Design review: a minibinder for the PilT domain-containing protein of Alicyclobacillaceae

The target is a PilT domain-containing protein from Alicyclobacillaceae, possibly one domain of a longer chain.

Target sequence: MKPIEKIVIDANALLSIVIGGQAARRIVLHPKAPDLYAAVQAYSEVEKYLPILAERKKLNEKLLWSVWNMLPVEILAPPTNGPAWENAWNCLHQRDLDDVPTLALALEHHWPIWSQDKDFEEARDLCHVYSTAELLRILDG

Starting binder: NRYISLKAIDNAIEAVPEVRKERDESKDPEQKEELEDILQFAEKLIATYAEALRRERRRRRRR

Modelled complex:
Amino acid sequence: MKPIEKIVIDANALLSIVIGGQAARRIVLHPKAPDLYAAVQAYSEVEKYLPILAERKKLNEKLLWSVWNMLPVEILAPPTNGPAWENAWNCLHQRDLDDVPTLALALEHHWPIWSQDKDFEEARDLCHVYSTAELLRILDG
Amino acid sequence: NRYISLKAIDNAIEAVPEVRKERDESKDPEQKEELEDILQFAEKLIATYAEALRRERRRRRRR
């Protein structure tokens, strides 16, 4: 069995941790959890949504921000030129432009992507893409 | 933020009792459930970091 040591999380999977996805939260808390990385653009996208989420679900915003700031996710700037950027752009720009930074980051570092179902299907020829269920199964081994 | 600051943990610890009070006082069953859910996750995150700190201190003593 090949361990996953480092993985890039996309915005939708990151959001699922915050909104109460049980499987996503189990991955974050798992003793074998990989190091989690996010493109700054994906992290910022979810961060801008937090006040709206708190209002809609009638949550305490202070605690929600505290949970967000405790997530073990390292924020990285993806490439904006060069081969990793160009491959990500060519793969995703027509349909999923907002996902280009995440794919570019993964390609630059040769790391897999943690994403929700159906996301990044076009990228599966370029890097390993794991759904939440697949990743959890691997960690549970 | 792979290296979580002690400040983030302290902010969470400070917020937990306030949110427990909000949960206990809420008359909206859906809000109570959402508050319970986020409280449980916050407490698990805090516990995970507390255990990591205890392990690190034990290793350093064995130098």
């Amino acid at each position: 069995m090949k361990p996953i040591e480092k993985i890039v999380i996309d915005a939708n999977a990151l959001l699922s941790i915050v909104i109460g996805g049980q499987a996503a939260r189990r991955i974050v808390l798992h003793p074998k959890a990989p190091d989690l990385y996010a493109a700054v653009q994906a992290y910022s996208e979810v961060e801008k949504y937090l006040p709206i989420l708190a209002e809609r679900k009638k949550l305490n915003e202070k605690l929600l921000w505290s949970v967000w700031n405790m997530l073990p996710v390292e924020i990285l700037a993806p490439p904006t030129n060069g081969p990793a950027w160009e491959n990500a752009w060519n793969c995703l720009h027509q349909r999923d432009l907002d996902d280009v930074p995440t794919l570019a980051l993964a390609l630059e570092h040769h790391w897999p992507i943690w994403s929700q179902d159906k996301d990044f299907e076009e990228a599966r020829d370029l890097c390993h893409v794991y759904s939440t269920a697949e990743l959890l199964r691997i960690l549970d081994g | 933020n792979r290296y979580i600051s002690l400040k983030a943990i302290d902010n969470a610890i400070e917020a937990v009792p306030e949110v427990r009070k909000e949960r206990d006082e809420s008359k909206d069953p859906e809000q109570k459930e959402e508050l319970e859910d986020i409280l449980q996750f916050a407490e698990k995150l805090i516990a995970t970091y507390a255990e990591a700190l205890r392990r690190e201190r034990r290793r350093r003593r064995r130098r």

Every structure and every binding outcome described here was computed, not measured at the bench.

Step 1. The substitutions were R2Q + I38S + K44Q. R2, on helix 1, sat near target K6, a like charge. On helix 2, I38 packed against target L63 and V67, and K44 lay along target L29. Once R2Q + I38S + K44Q was made, the binder was predicted to grip the target more loosely than the current lead did, so the lead stayed as it was. Q2 made no lasting contact and Q44 kept L29, while S38 had only slight contact with target R25 and L63. A likely reason is that small, polar serine fills a greasy site poorly.

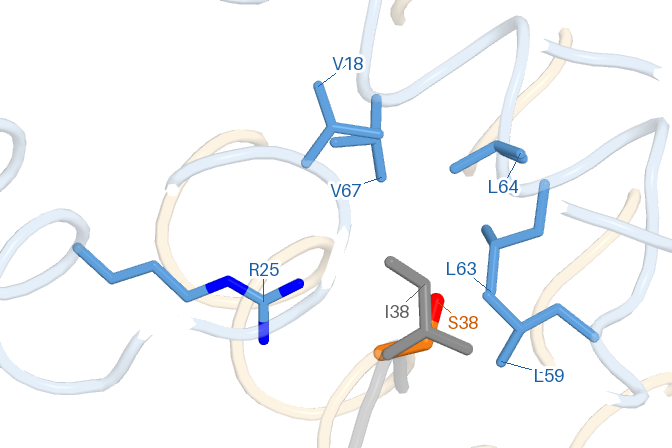
Close-up of I38S, with the old side chain in gray, the new one in orange, and target residues V18, R25, L59, L63, L64 and V67 in blue. Here and below, any dashes link polar atoms that lie close in one sampled model; the description keeps to bonds found in a majority of the models.

Step 2. The substitutions were A12L + F41W + K44D. A12, on helix 1, rested on target M70. On helix 2, F41 reached target I17, R25, L29, V67 and L71, and K44 covered target L29. Following this trio, the complex showed essentially unchanged predicted binding, and the current lead was kept. L12 spread over target S66, V67 and M70. W41 hydrogen-bonded to the backbone of target I17 and touched V28, but gave up V67 and L71; D44 hardly met L29. Gains and losses may simply have offset each other.

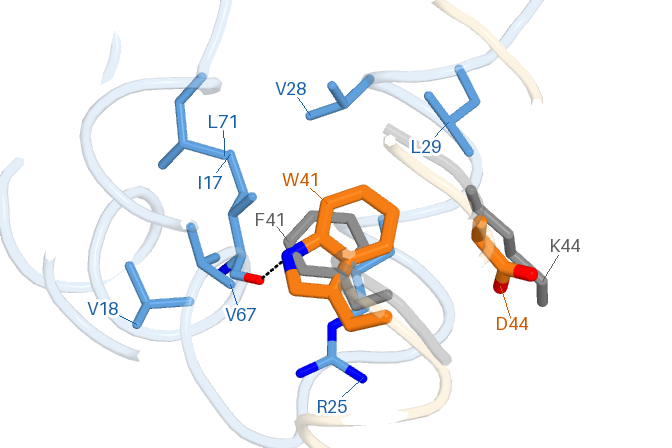
Close-up of F41W and K44D, with target residues I17, V18, R25, V28, L29, V67 and L71.

Step 3. The substitutions were I9V + E22A + L35S + A42V. On helix 1, I9 packed on target M70 and E22 hydrogen-bonded to target N60. On helix 2, L35 covered target L59, while A42 lightly brushed target L63, V67 and M70. Under these four, binding to the target was predicted to be far worse, and the current lead stood. V42 settled on M70, but V9 lost its contact there, and A22 and S35 kept only traces of theirs. The shorter side chains at 9, 22 and 35 probably left the interface less well filled, though the four effects cannot be separated.

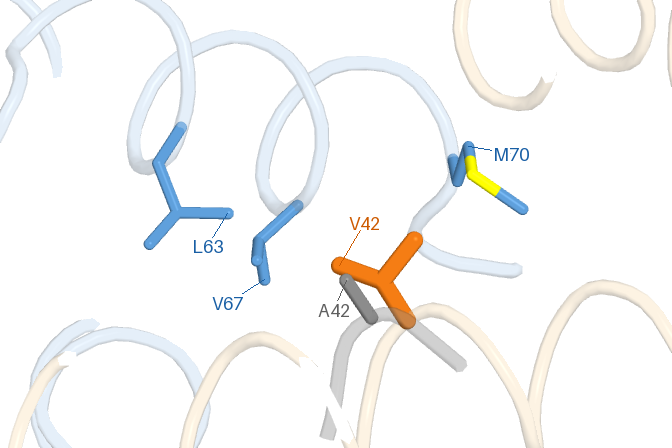
Close-up of A42V, with target residues L63, V67 and M70.

Step 4. The substitutions were V19Q + D37E + K44M + Y49V. V19, on helix 1, packed on target N60 and L63. On helix 2, D37 paired with target R25, K44 lay on target L29, and Y49 packed on target M70 and hydrogen-bonded to its backbone. For this variant, the predicted strength of binding shrank, and the current lead was retained. Q19 held both its neighbors and added a hydrogen bond to the backbone of N60, and M44 stayed on L29. E37, however, turned from R25 to target Q22, and V49 scarcely met M70. Valine cannot make the side-chain hydrogen bond that tyrosine made, which may have contributed.

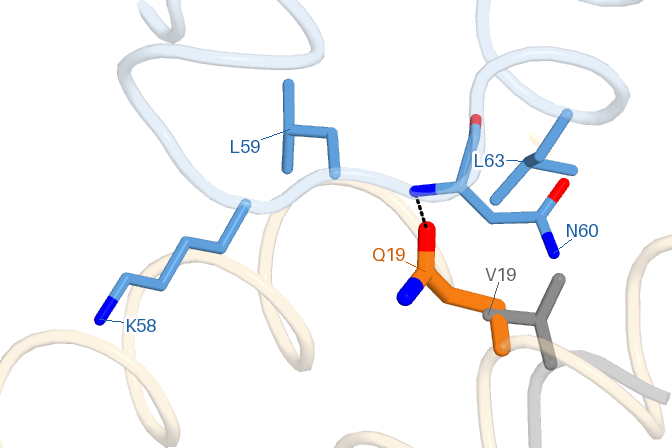
Close-up of V19Q, with target residues K58, L59, N60 and L63.

Step 5. The substitutions were I9V + E14R + E34T + A42S. On helix 1, I9 packed on target M70 and E14 formed a salt bridge with target K62. On helix 2, E34 did the same with target K57, and A42 lay lightly near target L63, V67 and M70. The I9V + E14R + E34T + A42S form of the binder was predicted to grip the target less tightly, so the current lead did not change. V9 kept M70 and S42 packed on L63, but R14 found no lasting partner and T34 moved to target L59. Losing two acids that faced lysines is the likeliest cause.

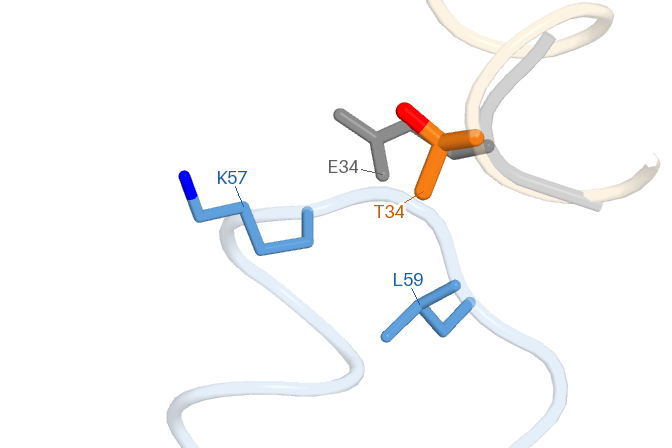
Close-up of E34T, with target residues K57 and L59.

Step 6. The substitutions were A12S + E14R + E34F + K44M. A12 rested on target M70, E14 and E34 paired with target K62 and K57, and K44 lay on target L29. Per the model, binding relative to the current lead moved sharply downward, and the lead was kept. S12 and M44 held their old contacts, and F34 packed on target I19, L59 and L64. Both salt bridges were gone, however, and the binder shifted on the surface. The new aromatic contacts apparently did not make up for the lost charge pairing.

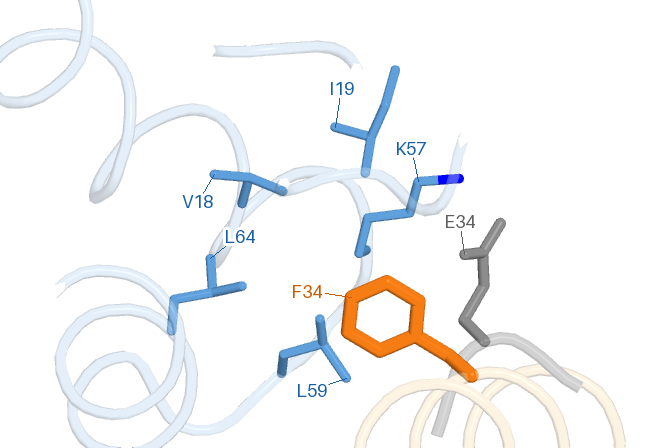
Close-up of E34F, with target residues V18, I19, K57, L59 and L64.

Step 7. The substitutions were R2E + A15H + E22H + L35Q. On helix 1, R2 sat near target K6, A15 packed on target K62 and L63, and E22 hydrogen-bonded to target N60. L35, on helix 2, covered target L59. Once these four were made, the binder was predicted to grip the target much more loosely than the current lead, which remained in place. E2 gained no lasting contact, H15 kept K62 but not L63, and H22 and Q35 touched their surroundings only weakly. Polar Q35 probably suits leucine L59 less well than L35 did.

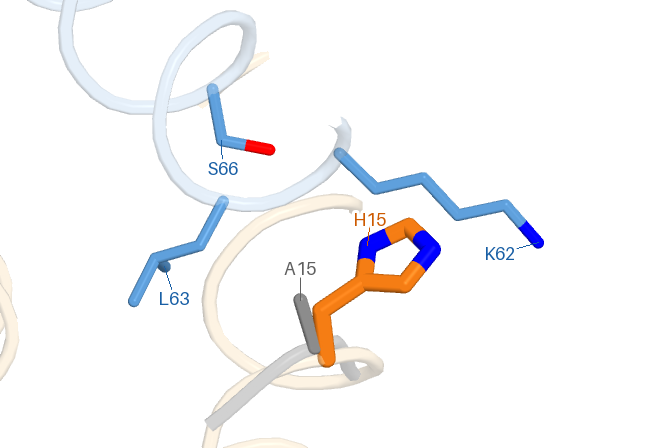
Close-up of A15H, with target residues K62, L63 and S66.

Step 8. The substitutions were N1Y + E34L + D37V. N1, in the loop before helix 1, lay close to target P72 without firm contact. On helix 2, E34 paired with target K57 and D37 with target R25. Following N1Y + E34L + D37V, the complex showed severely impaired predicted binding, and the current lead was unchanged. Y1 made no lasting contact, L34 packed on target L59, and only the backbone of V37 hydrogen-bonded to R25. Replacing two acids with neutral side chains removed both charge pairs, a plausible reason for the drop.

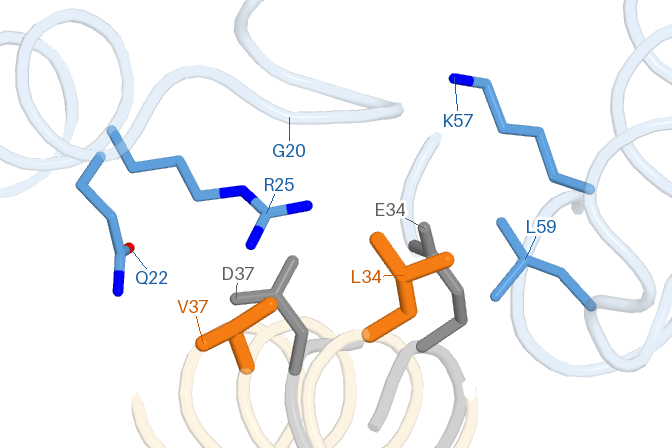
Close-up of E34L and D37V, with target residues G20, Q22, R25, K57 and L59.

Step 9. The substitutions were S5T + N11V + E30F + Q31N. On helix 1, S5 had no lasting contact and N11 lay loosely near target K62 and S66. At the start of helix 2, E30 touched nothing, while Q31 packed on target K58 and hydrogen-bonded to its backbone. Under this set, binding to the target was predicted to be better, and all four substitutions entered the current lead. V11 packed on K62 and S66, and N31 hydrogen-bonded to the backbones of target K57 and K58. T5 had only slight contact, F30 had none, and D28 lost its salt bridge with K58. The firmer packing at V11 may have helped, but the four were not tested apart.

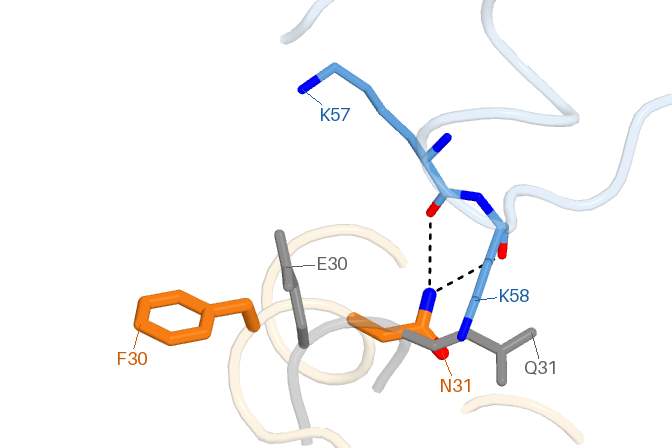
Close-up of Q31N and E30F, with target residues K57 and K58.

Step 10. The substitutions were E18Y + L35Y + Y49E, made on the new lead. E18, on helix 1, was only loosely near target N60. On helix 2, L35 packed on target L59, and Y49 packed on target M70 and hydrogen-bonded to its backbone. For this variant, the predicted strength of binding shrank greatly, and the current lead held. Y18 gained target N60, K62 and L63, and Y35 touched L59 and L63. E49 lost M70 altogether, and the binder shifted, pulling V11 off K62 and S66. A charged acid is a poor match for nonpolar M70, which may be part of the cause.

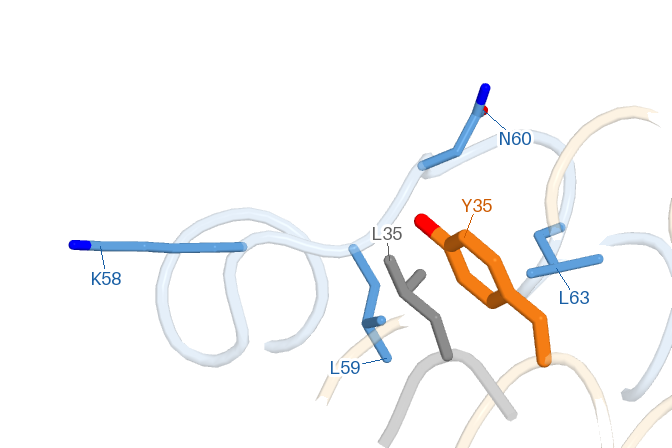
Close-up of L35Y, with target residues K58, L59, N60 and L63.

Step 11. The substitutions were A8Q + A12G + E25A + R57A. On helix 1, A8 packed on target S66 and N69, A12 packed on target M70, and E25 was free of the target. So was R57, near the end of helix 2. The A8Q + A12G + E25A + R57A form was predicted to grip the target far less tightly, and the current lead stayed. Q8 had only slight contact with N69, the backbone of G12 hydrogen-bonded to S66, and V11 lost S66. Glycine has no side chain to cover M70 and tends to loosen helices, so A12G may have contributed.

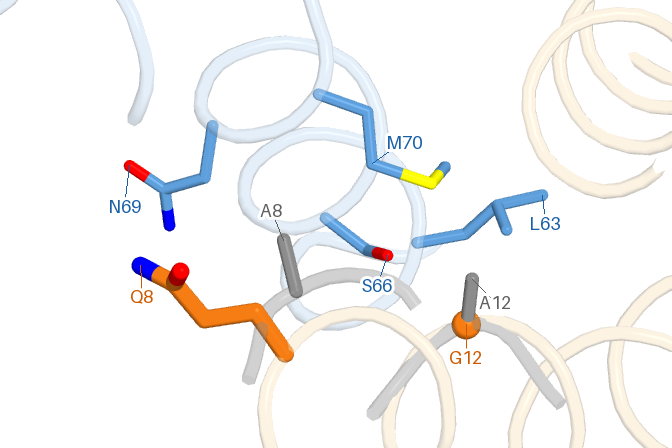
Close-up of A8Q and A12G, with target residues L63, S66, N69 and M70.

Step 12. The substitutions were I4E + A8V + V11H, all on helix 1. I4 packed on target N69, A8 on target S66 and N69, and V11 on target K62 and S66. Per the model, binding relative to the current lead moved downward, so none was carried forward. V8 packed on N69 and M70, but E4 made no lasting contact and H11 held K62 and S66 only weakly. Two packing side chains had given way to polar ones, which probably cost this face of the helix some of its contact.

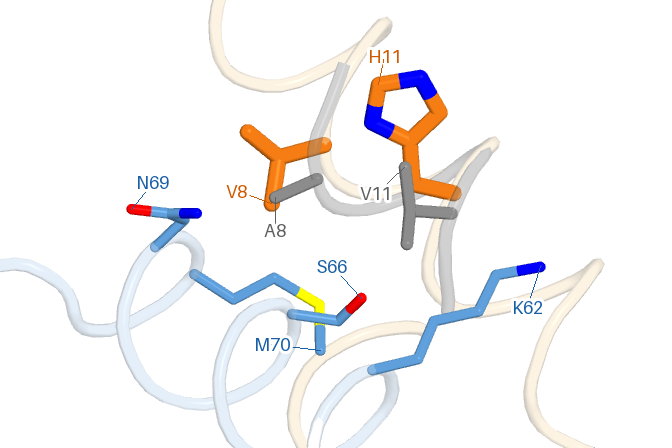
Close-up of A8V and V11H, with target residues K62, S66, N69 and M70.

Step 13. The substitutions were A8G + E34R + L35A. A8 packed on target S66 and N69. On helix 2, E34 paired with target K57 and L35 covered target L59. Once A8G + E34R + L35A was made, the binder was predicted to grip the target much more loosely than the current lead, which was kept. G8 barely reached M70, and A35 met L63 instead of L59. R34 packed on L59 and hydrogen-bonded to the backbone of target I19. The binder shifted, and E14 lost its salt bridge with K62. Arginine in place of an acid near K57 swaps attraction for like charge, a likely penalty.

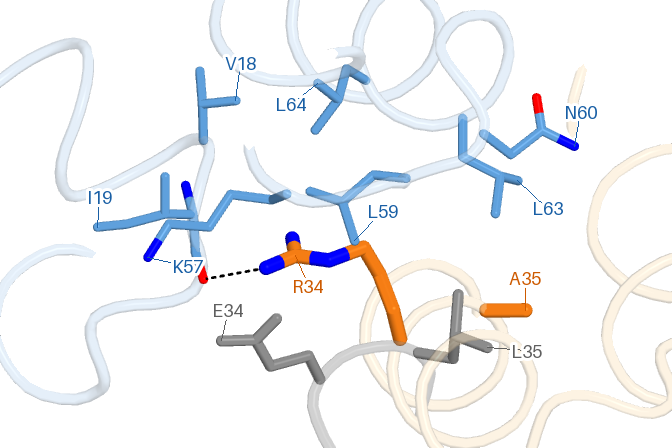
Close-up of E34R and L35A, with target residues V18, I19, K57, L59, N60, L63 and L64.

Step 14. The substitutions were A8E + E18I + D37A + F41W. On helix 1, A8 packed on target S66 and N69, and E18 lay loosely by target N60. On helix 2, D37 was loosely near target Q22 and R25, and F41 packed on target I17, R25, V28, L29, V67 and L71. Following these four, the complex showed severely impaired predicted binding, and the current lead stood. E8 and I18 made no lasting contact, and A37 only brushed R25. W41 hydrogen-bonded to the backbone of I17 but left V67 and L71. E14 also lost K62. The contacts do not show which substitution mattered most.

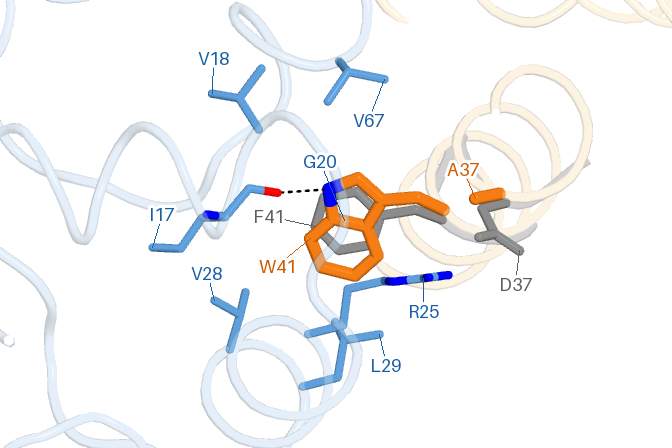
Close-up of F41W and D37A, with target residues I17, V18, G20, R25, V28, L29 and V67.

Step 15. The substitutions were L35M + I46Y + Y49W, all on helix 2. L35 packed on target L59 and I46 on target M70; Y49 packed on M70 and hydrogen-bonded to its backbone. Under this trio, binding to the target was predicted to be far worse, and the current lead was retained. M35 touched L59 and N60, and Y46 stayed on M70. W49 kept the hydrogen bond but packed on target P72 instead. On helix 1, A8 lost N69 and V11 lost both K62 and S66. The added aromatic bulk may have disturbed the fit of that helix.

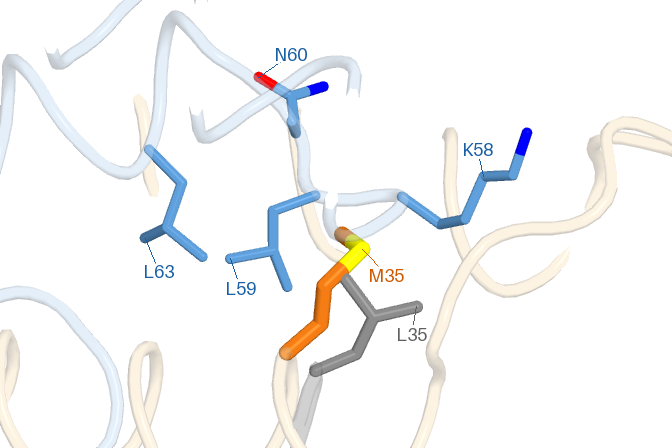
Close-up of L35M, with target residues K58, L59, N60 and L63.

Step 16. The substitutions were R2Y + E34D + Y49Q. R2 had no lasting contact, E34 packed on target K57 and formed a salt bridge with it, and Y49 packed on target M70 and hydrogen-bonded to its backbone. For this variant, the predicted strength of binding grew, and all three substitutions joined the current lead. D34 kept the salt bridge, Q49 kept both contacts with M70, and Y2 still touched nothing. L45 gained V67 while L39 lost L63. The key interactions were preserved, but the contacts do not explain the improvement.

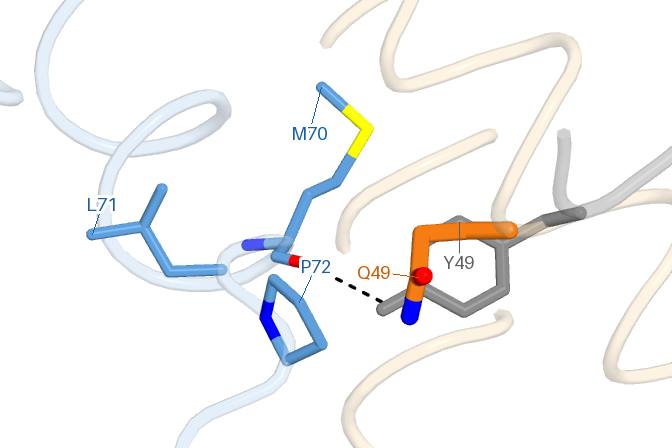
Close-up of Y49Q, with target residues M70, L71 and P72.

The last lead was the best overall, predicted to bind far better than the starting design. It carries R2Y, S5T, N11V, E30F, Q31N, E34D and Y49Q.

Final binder sequence: NYYITLKAIDVAIEAVPEVRKERDESKDPFNKEDLEDILQFAEKLIATQAEALRRERRRRRRR

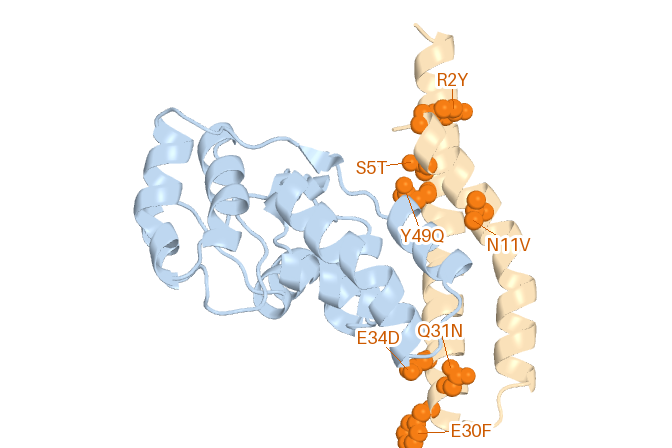
The whole final complex, with the target in pale blue, the binder in pale orange, and the side chains that differ from the start shown as orange spheres.

What this target wants from a binder, as far as the predictions go, is a greasy core edged with acids. On helix 2, I38 and F41 cover the nonpolar patch around target L63, V67 and L29. Tryptophan at 41 appeared in one set predicted to bind about as well and in another predicted to bind far worse, so phenylalanine is the safer choice. L35 should stay leucine: serine, glutamine, tyrosine, alanine and methionine all appeared in sets predicted to be far worse, though never alone.

Acids belong opposite the target's basic residues. Position 34 favors aspartate or glutamate facing K57; threonine, phenylalanine, leucine and arginine all came with predicted losses. E14 suits K62, and both sets that put arginine there were predicted to bind less well. D37, near R25, also seems best left alone, since even glutamate came with a predicted loss.

Helix 1 needs a close fit. Small A8 is favored over glutamine, glycine or glutamate, and valine there also came in a set predicted to be worse. V11 looks better than histidine beside K62 and S66. At position 49, the predictions favor a neutral side chain that can both pack on M70 and hydrogen-bond to its backbone, as glutamine does; valine, glutamate and tryptophan each lost some or all of that. Because nearly every lesson comes from combined substitutions, single changes at these positions would be the most useful next test.